# Mutating a minibinder against pantoate-beta-alanine ligase

The target is pantoate-beta-alanine ligase from Falsiroseomonas stagni, or possibly one domain of it: MREADGLAMSSRNIRLSPAERALAPLLPKLMRDALDRIANGAPPDPVLTDAQDQLRAAGFAPDYLALVQPETLAPWQSGPGRLLAAARLGDVRLLDNVALAAPG

The starting design is a helical minibinder of 82 residues: SEEEFFRRFLRSRFRRFIQRLLADEDGLSEFASAFEDDEDAEDIVEEMLAAVVKPAMAGEPPDEEEQWRLLRRFYRIYERHQ

Computed backbone of the complex, before any changes:
């Protein structure tokens, strides 16, 4: 369940200032951009580091971006994946997850 | 020991709960909606997820005392919404 701009729905979203609320959808956007690169063969570690750097530059404080195997929750190696993210924006902690589809 | 068995059992249930929440991208938000207006429900889910993910990313064993505390908080929240 997502807002029209892609932000994952949460009761905590009401606590975002108007400026923070306008910025918040960058979290899922950067997560999807990272997953597109990984799906095209880029190694996950530098891609996720770059995504965290971009989040920080935009004013987020990332706690983690973790790509995991959905069945085991172990670090991803191949096939379907799930990218998990927790990041603070102001005083609000945002949580999101996006699927990595296996390449066809 | 009995306590060691109990801790292994709880750790298994904790991980399975997180796996079910992540079965699709909407699982976390659907869980939060089921406990609408309960900030503790979203906080506990976030803490439970971090308690699985962060040790795994670091290659470390899970903090079982932390997972035990979180599971107890989760069940207290769950019970008050019954």
């Amino acid at each position: 369940m997502r807002e029209a701009d892609g932000l994952a729905m949460s009761s905590r979203n009401i606590r975002l200032s108007p400026a923070e609320r306008a910025l918040a959808p960058l979290l899922p956007k950067l997560m999807r951009d990272a997953l597109d690169r990984i799906a095209n063969g880029a190694p996950p570690d530098p891609v996720l580091t770059d995504a965290q750097d971009q989040l920080r530059a935009a004013g987020f404080a990332p706690d983690y971006l973790a790509l995991v195997q959905p069945e085991t929750l172990a670090p991803w190696q191949s096939g379907p994946g799930r990218l998990l993210a927790a990041a603070r924006l102001g005083d609000v902690r945002l949580l999101d997850n996006v699927a990595l589809a296996a390449p066809g | 020991s009995e306590e060691e068995f109990f801790r292994r059992f709880l750790r298994s249930r904790f991980r399975r709960f997180i796996q079910r929440l992540l079965a699709d991208e909407d699982g976390l938000s659907e869980f939060a909606s089921a406990f609408e207006d309960d900030e503790d429900a979203e906080d506990i889910v976030e803490e439970m997820l971090a308690a699985v993910v962060k040790p795994a990313m670091a290659g470390e064993p899970p903090d079982e005392e932390e997972q035990w505390r979180l599971l107890r908080r989760f069940y207290r929240i769950y019970e008050r919404h019954q």

All structures and binding outcomes here are computed predictions, with no experimental measurements behind them.

The binder meets the target along three stretches. In helix 1, I18 and Q19 lie against target L73, while L22 rests on target L84. Next comes a short loop, whose D24 and E25 use their backbones to hydrogen bond with target R82 and N97; just beyond it, the start of helix 2 reaches target M1 and L95.

Helix 3 supplies the rest. Its acidic E42, D43 and E46 face a polar, positively charged patch of target S10, S11, R12 and R93. Farther along, binder V53, K54 and M57 gather around target Y64, and K54 pairs with target D63.

Each candidate is made from the current lead, the best design so far, and compared with it.

## Candidate 1: D26V

Binder D26, at the beginning of helix 2, touches target M1 and hydrogen bonds to its backbone. Valine replaces the carboxylate with a branched hydrocarbon.

Predicted binding is reduced. The valine cannot be placed reliably, so its contacts are unknown. Aspartate often suits the first turn of a helix, and losing that stabilization or the bond to M1 may be the cost.

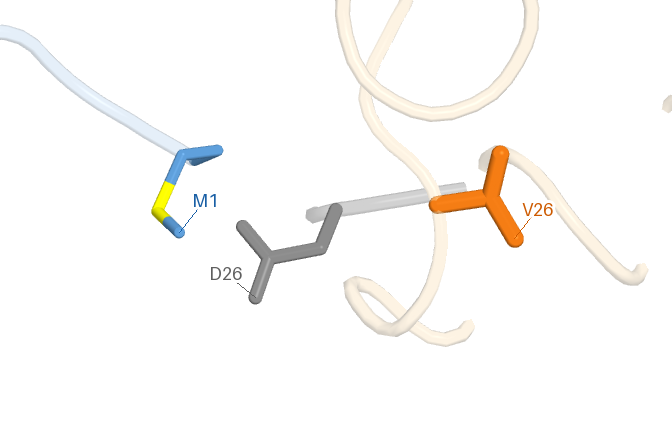
D26V beside target M1, with the old side chain in gray, the new one in orange and the target in blue. The close-ups each come from a single predicted structure, whose polar contacts are dashed; a bond that most other predictions lack is treated as absent in the text.

## Candidate 2: V52W

V52 in binder helix 3 leans on target L73. This mutation puts a much larger aromatic side chain there.

The candidate scores about level with the current lead and is not kept. W52 still touches L73 and adds a hydrogen bond to its backbone. An extra bond need not pay, perhaps because both partners give up water to form it.

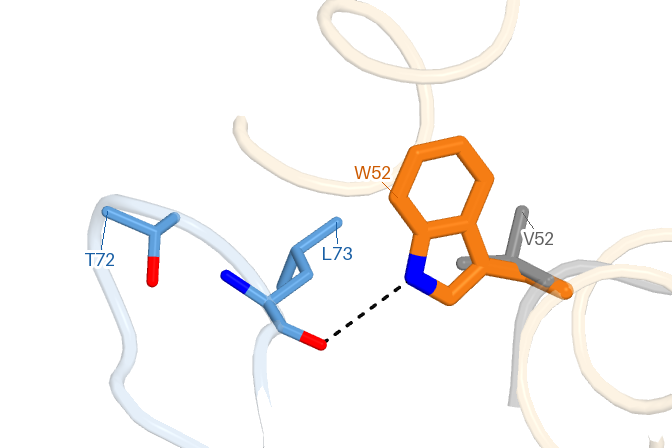
V52W with target T72 and L73.

## Candidate 3: D24Y and S33I

Binder D24 bonds through its backbone to target R82, and S33 in helix 2 only grazes target M1. Both become larger and more hydrophobic.

Predicted affinity falls. Y24 keeps the backbone bond, I33 lies against target M1 and M9, and binder S29 also settles against M1. However, binder E25 loses its hold on target V98 and A99. That loss may outweigh the new packing, though neither mutation can be blamed alone.

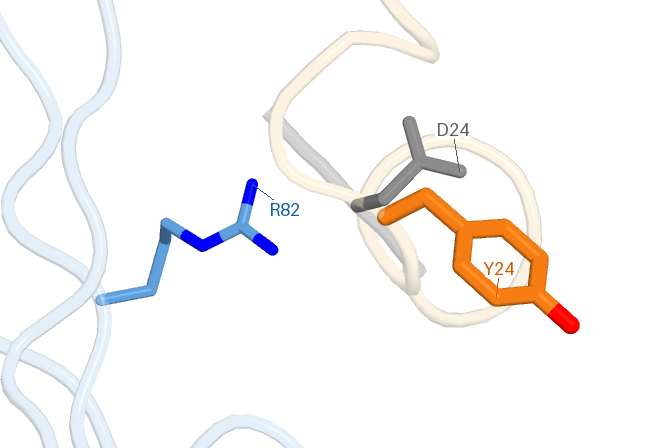
D24Y with target R82.

## Candidate 4: E25M

E25 in the binder loop lies along a target strand, touching V98 and A99 and hydrogen bonding to N97 and the backbone of A99. Methionine is similarly long but uncharged.

The mutation is predicted to be harmful. M25 merely brushes target R82. Binder L22 and D24 lose their bonds to R82, and D26 loses its bond to target M1, suggesting that the glutamate positions this whole stretch.

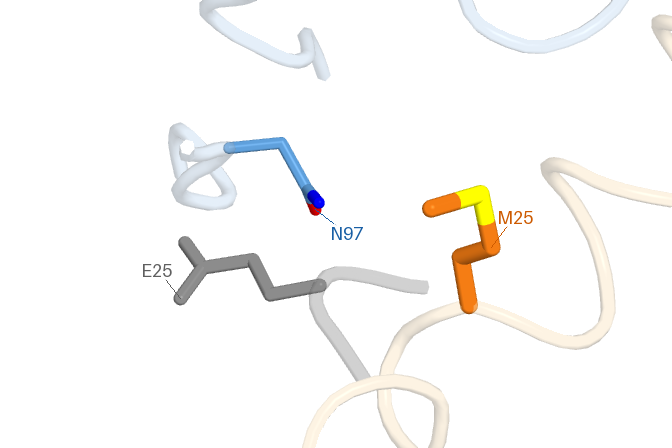
E25M near target N97, with the old binder laid onto the new pose.

## Candidate 5: D24W

Here binder D24, whose contact is the backbone bond to target R82, alone becomes tryptophan.

This candidate scores below the current lead. W24 finds no stable contact, and binder E25 again lets go of target V98 and A99, although L22 gains packing against target R82 and S29 against target M1. With both aromatic substitutions showing the same loss, bulk at position 24 probably disturbs the loop.

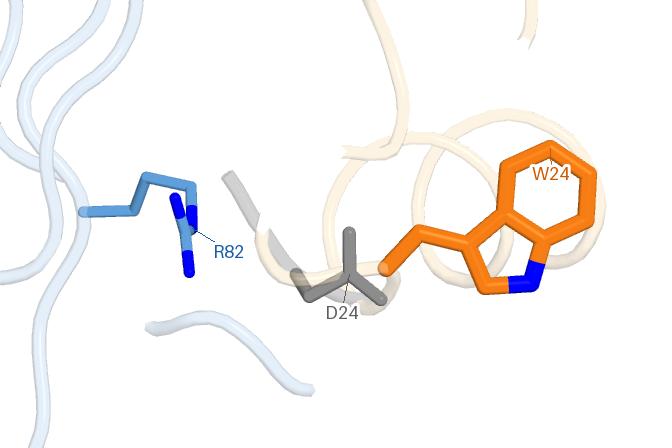
D24W with target R82.

## Candidate 6: L22S

In helix 1, binder L22 rests its side chain on target L84 and bonds through its backbone to target R82. Serine is much smaller and polar.

Predicted binding weakens. S22 retains the backbone bond but no longer reaches L84, while binder D24 loses its bond to R82 and E25 separates from target A99. The leucine seems to provide both hydrophobic contact and support for the loop.

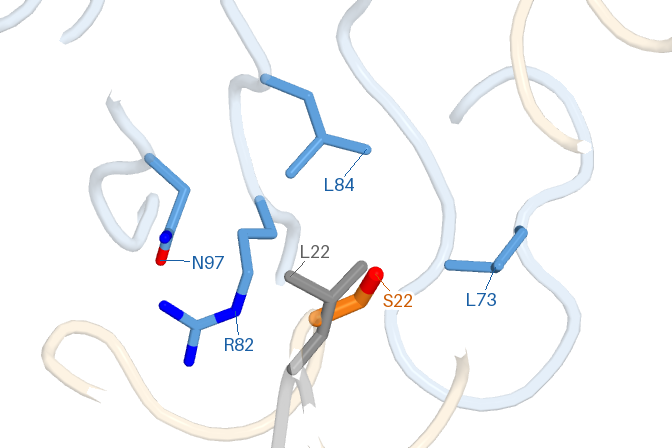
L22S among target L73, R82, L84 and N97.

## Candidate 7: R8A

R8 sits early in binder helix 1, with no lasting target contact. Alanine removes its long, positively charged side chain.

Predicted affinity rises, and this candidate replaces the starting design as the current lead. A8 makes no steady contact either. Elsewhere, binder S29 gains packing against target M1 and D37 bonds to target S11, while E42 loses its salt bridge to target R12 and K54 leaves target Y64. These mixed shifts do not explain the gain. Alanine may stabilize the helix or ease repulsion among its many arginines.

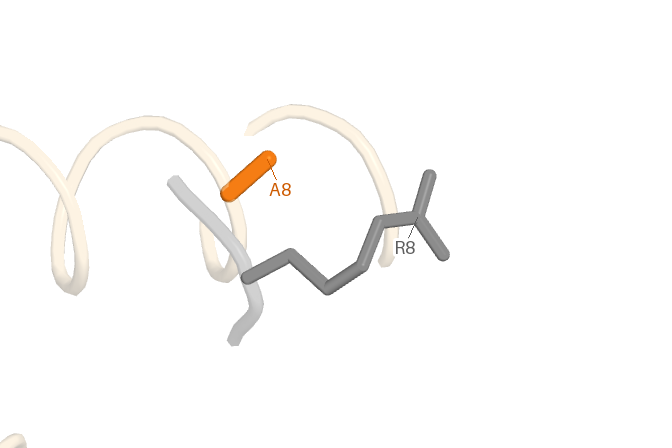
R8A, with no target residue near enough to be drawn.

## Candidate 8: E46D

E46 in binder helix 3 forms salt bridges with target R12 and R93 and lies against R93. Aspartate keeps the charge on a side chain one carbon shorter.

Predicted binding is improved, so E46D joins R8A in the current lead. D46 holds both salt bridges and fits against target R12, R93 and L95. Binder K54 regains target Y64, though L28, D37 and E39 lose contacts with target L95, S11 and R15, respectively. The shorter acid plausibly fits more snugly and has less flexibility to lose on binding.

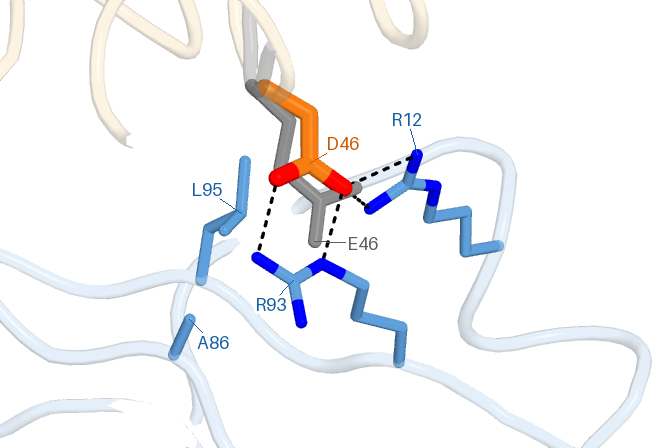
E46D with target R12, A86, R93 and L95.

## Candidate 9: D24S and L28F

Binder D24 still bonds through its backbone to target R82, while L28 in helix 2 now only skims target N97. The first becomes small and neutral, the second aromatic.

The pair scores above the current lead, and both mutations are carried forward. S24 preserves the backbone bond, and F28 lies against N97, a contact that binder L22 gives up. Serine may suit the loop where large rings do not, and phenylalanine may fill space beside the target strand, but their contributions cannot be separated.

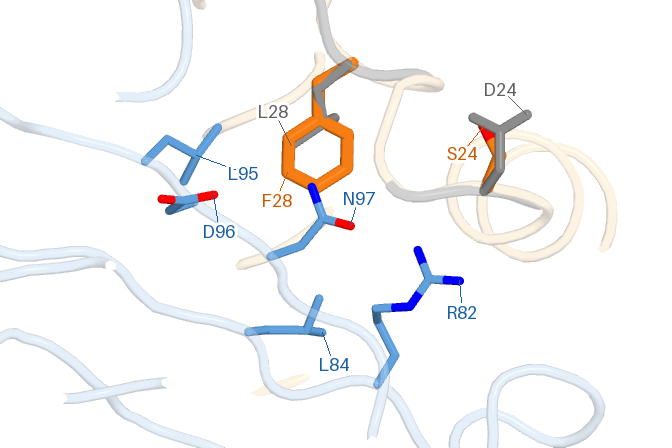
D24S and L28F with target R82, L84, L95, D96 and N97.

## Candidate 10: L22T and L49V

Binder L22 contacts target R82 and L84, while L49 in helix 3 has only glancing contact with target Y64 and L84. Both become shorter side chains that branch at the beta carbon.

Predicted affinity falls sharply. T22 keeps both contacts, and V49 still grazes Y64. The larger change is in the loop: the bond to R82 shifts from binder S24 to A23, and E25 loses its bond to target N97 and its packing against A99. A displaced loop is a likely cause, though this pair alone cannot show which mutation is responsible.

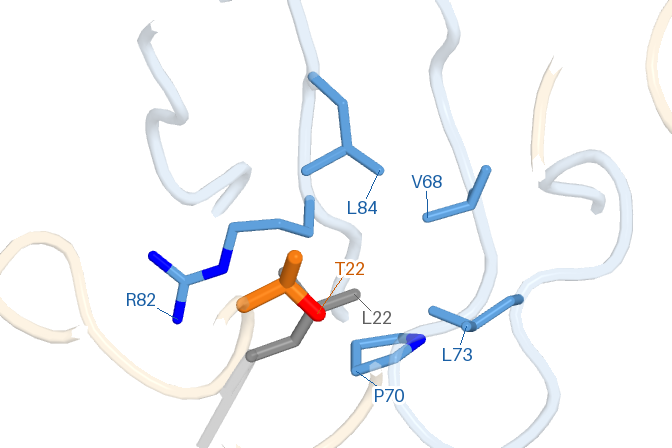
L22T with target V68, P70, L73, R82 and L84.

## Candidate 11: E42V

E42 in binder helix 3 hydrogen bonds to target S10 and S11, including the backbone of S11. A valine side chain can make none of these bonds.

Predicted binding is essentially unchanged, and the current lead stays. V42 rests against target R12 instead. The serine bonds may be worth little in competition with water, or the new packing may compensate for them.

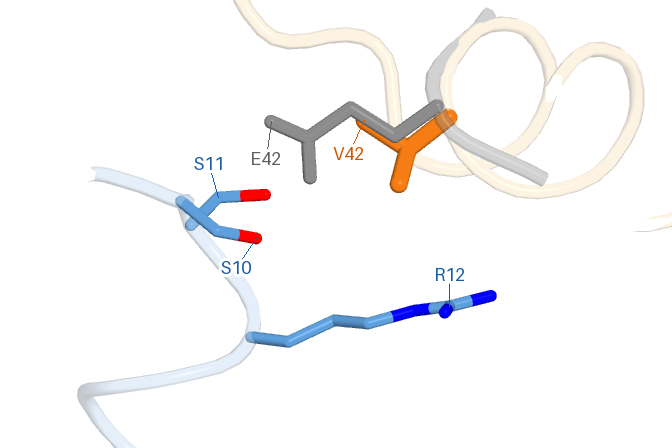
E42V with target S10, S11 and R12.

## Candidate 12: Q19I

Q19 in binder helix 1 touches target E71 and L73 and hydrogen bonds to the backbone of E71. Isoleucine offers only a nonpolar surface.

The candidate scores below the current lead. I19 touches both residues but lacks the hydrogen bond, and binder E25 and F28 both lose contact with target N97. Glutamine's bond may help set the binder's position on the target.

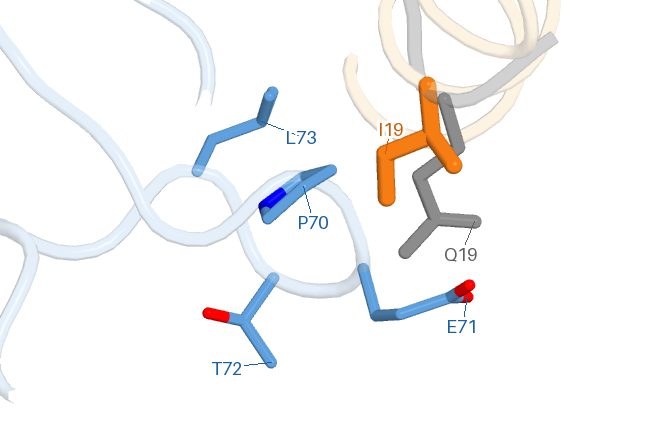
Q19I with target P70, E71, T72 and L73.

## Candidate 13: L71E

Binder L71 belongs to helix 4 and has no steady contact with the target. Glutamate puts a negative charge in place of its hydrophobic side chain.

The mutation is predicted to be very harmful. The new glutamate also stays off the target, and small contact shifts at binder S29, E42 and K54 do not account for so large a drop. The leucine may help hold the binder's helices together, in which case a charge there would destabilize the fold.

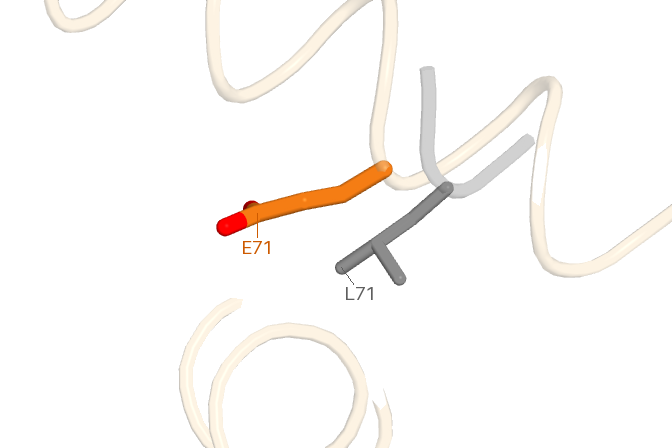
Binder mutation L71E, with no target residue near enough to be drawn.

## Candidate 14: L22T

Binder L22, the partner of target L84 and R82, becomes threonine again, this time with L49 left intact.

Predicted binding is greatly reduced, so L22T does this much harm without L49V. T22 retains its own contacts and binder F28 gains one with target D96, but the R82 bond again moves from binder S24 to A23, and E25 loses the same contacts with target N97 and A99. Threonine, like serine, favors helices less than leucine does and may reshape the turn into the loop.

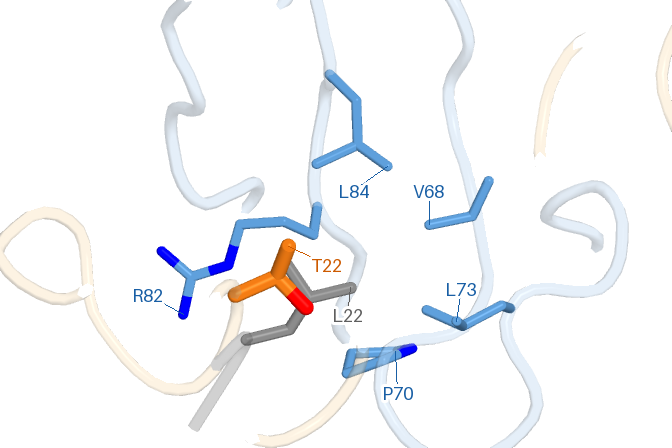
L22T alone, with target V68, P70, L73, R82 and L84.

## Candidate 15: G27S

Binder G27, near the start of helix 2, makes no stable target contact. Serine adds a small side chain and restricts the backbone.

Predicted affinity drops. S27 gains no partner, and binder L22 comes away from target L84. The position may need glycine's small size or backbone freedom.

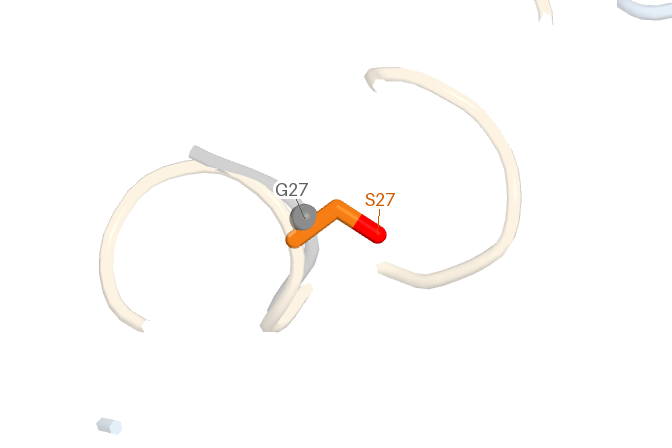
G27S, with no target residue near enough to be drawn.

## Candidate 16: A56R

A56 in binder helix 3 has no consistent contact with the target. Arginine brings a long reach and a positive charge.

This candidate scores below the current lead. R56 hydrogen bonds to the backbone of target L73 and touches P75, with minor shifts at binder E42 and K54. The contacts leave the decline unexplained; confining a flexible, charged side chain may cost more than they return.

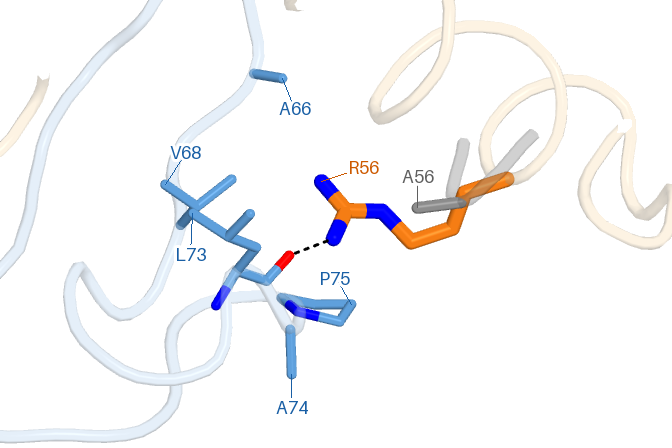
A56R with target A66, V68, L73, A74 and P75.

## The final design

The best design is candidate 9, which carries R8A, D24S, L28F and E46D: SEEEFFRAFLRSRFRRFIQRLLASEDGFSEFASAFEDDEDAEDIVDEMLAAVVKPAMAGEPPDEEEQWRLLRRFYRIYERHQ

Its predicted binding is far better than that of the starting design, and its interface is modelled with confidence.

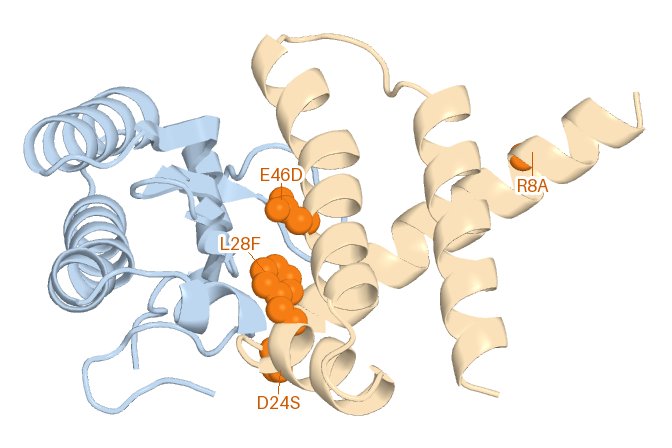
The final complex, with the target in pale blue, the binder in pale orange and the side chains changed by R8A, D24S, L28F and E46D as orange spheres.

## What this target wants from a binder

The predictions favor a binder loop seated against target R82 and the strand from N97 to A99. That goes with leucine at binder position 22, a small polar residue at 24, glutamate at 25, aspartate at 26 and glycine at 27. Phenylalanine at 28 is favored in combination with S24. Nearby, glutamine at 19 supplies a hydrogen bond to the backbone of target E71.

On helix 3, the predictions favor a short acid at 46 to engage target R12 and R93, while position 42 tolerates valine. Binder I18 and V52 cover target L73, with no predicted gain from tryptophan at 52. Binder V53 and M57 cover target Y64, and D43 and K54 pair with target R12 and D63, though these four positions are untested. Away from the interface, alanine is preferred to arginine at binder position 8.

The models argue most strongly against threonine at binder position 22 and glutamate at 71, and also against large aromatics at 24 and arginine at 56. Above all, they discourage changes that loosen the loop's hold on the target, even when the mutated residue keeps its own contacts.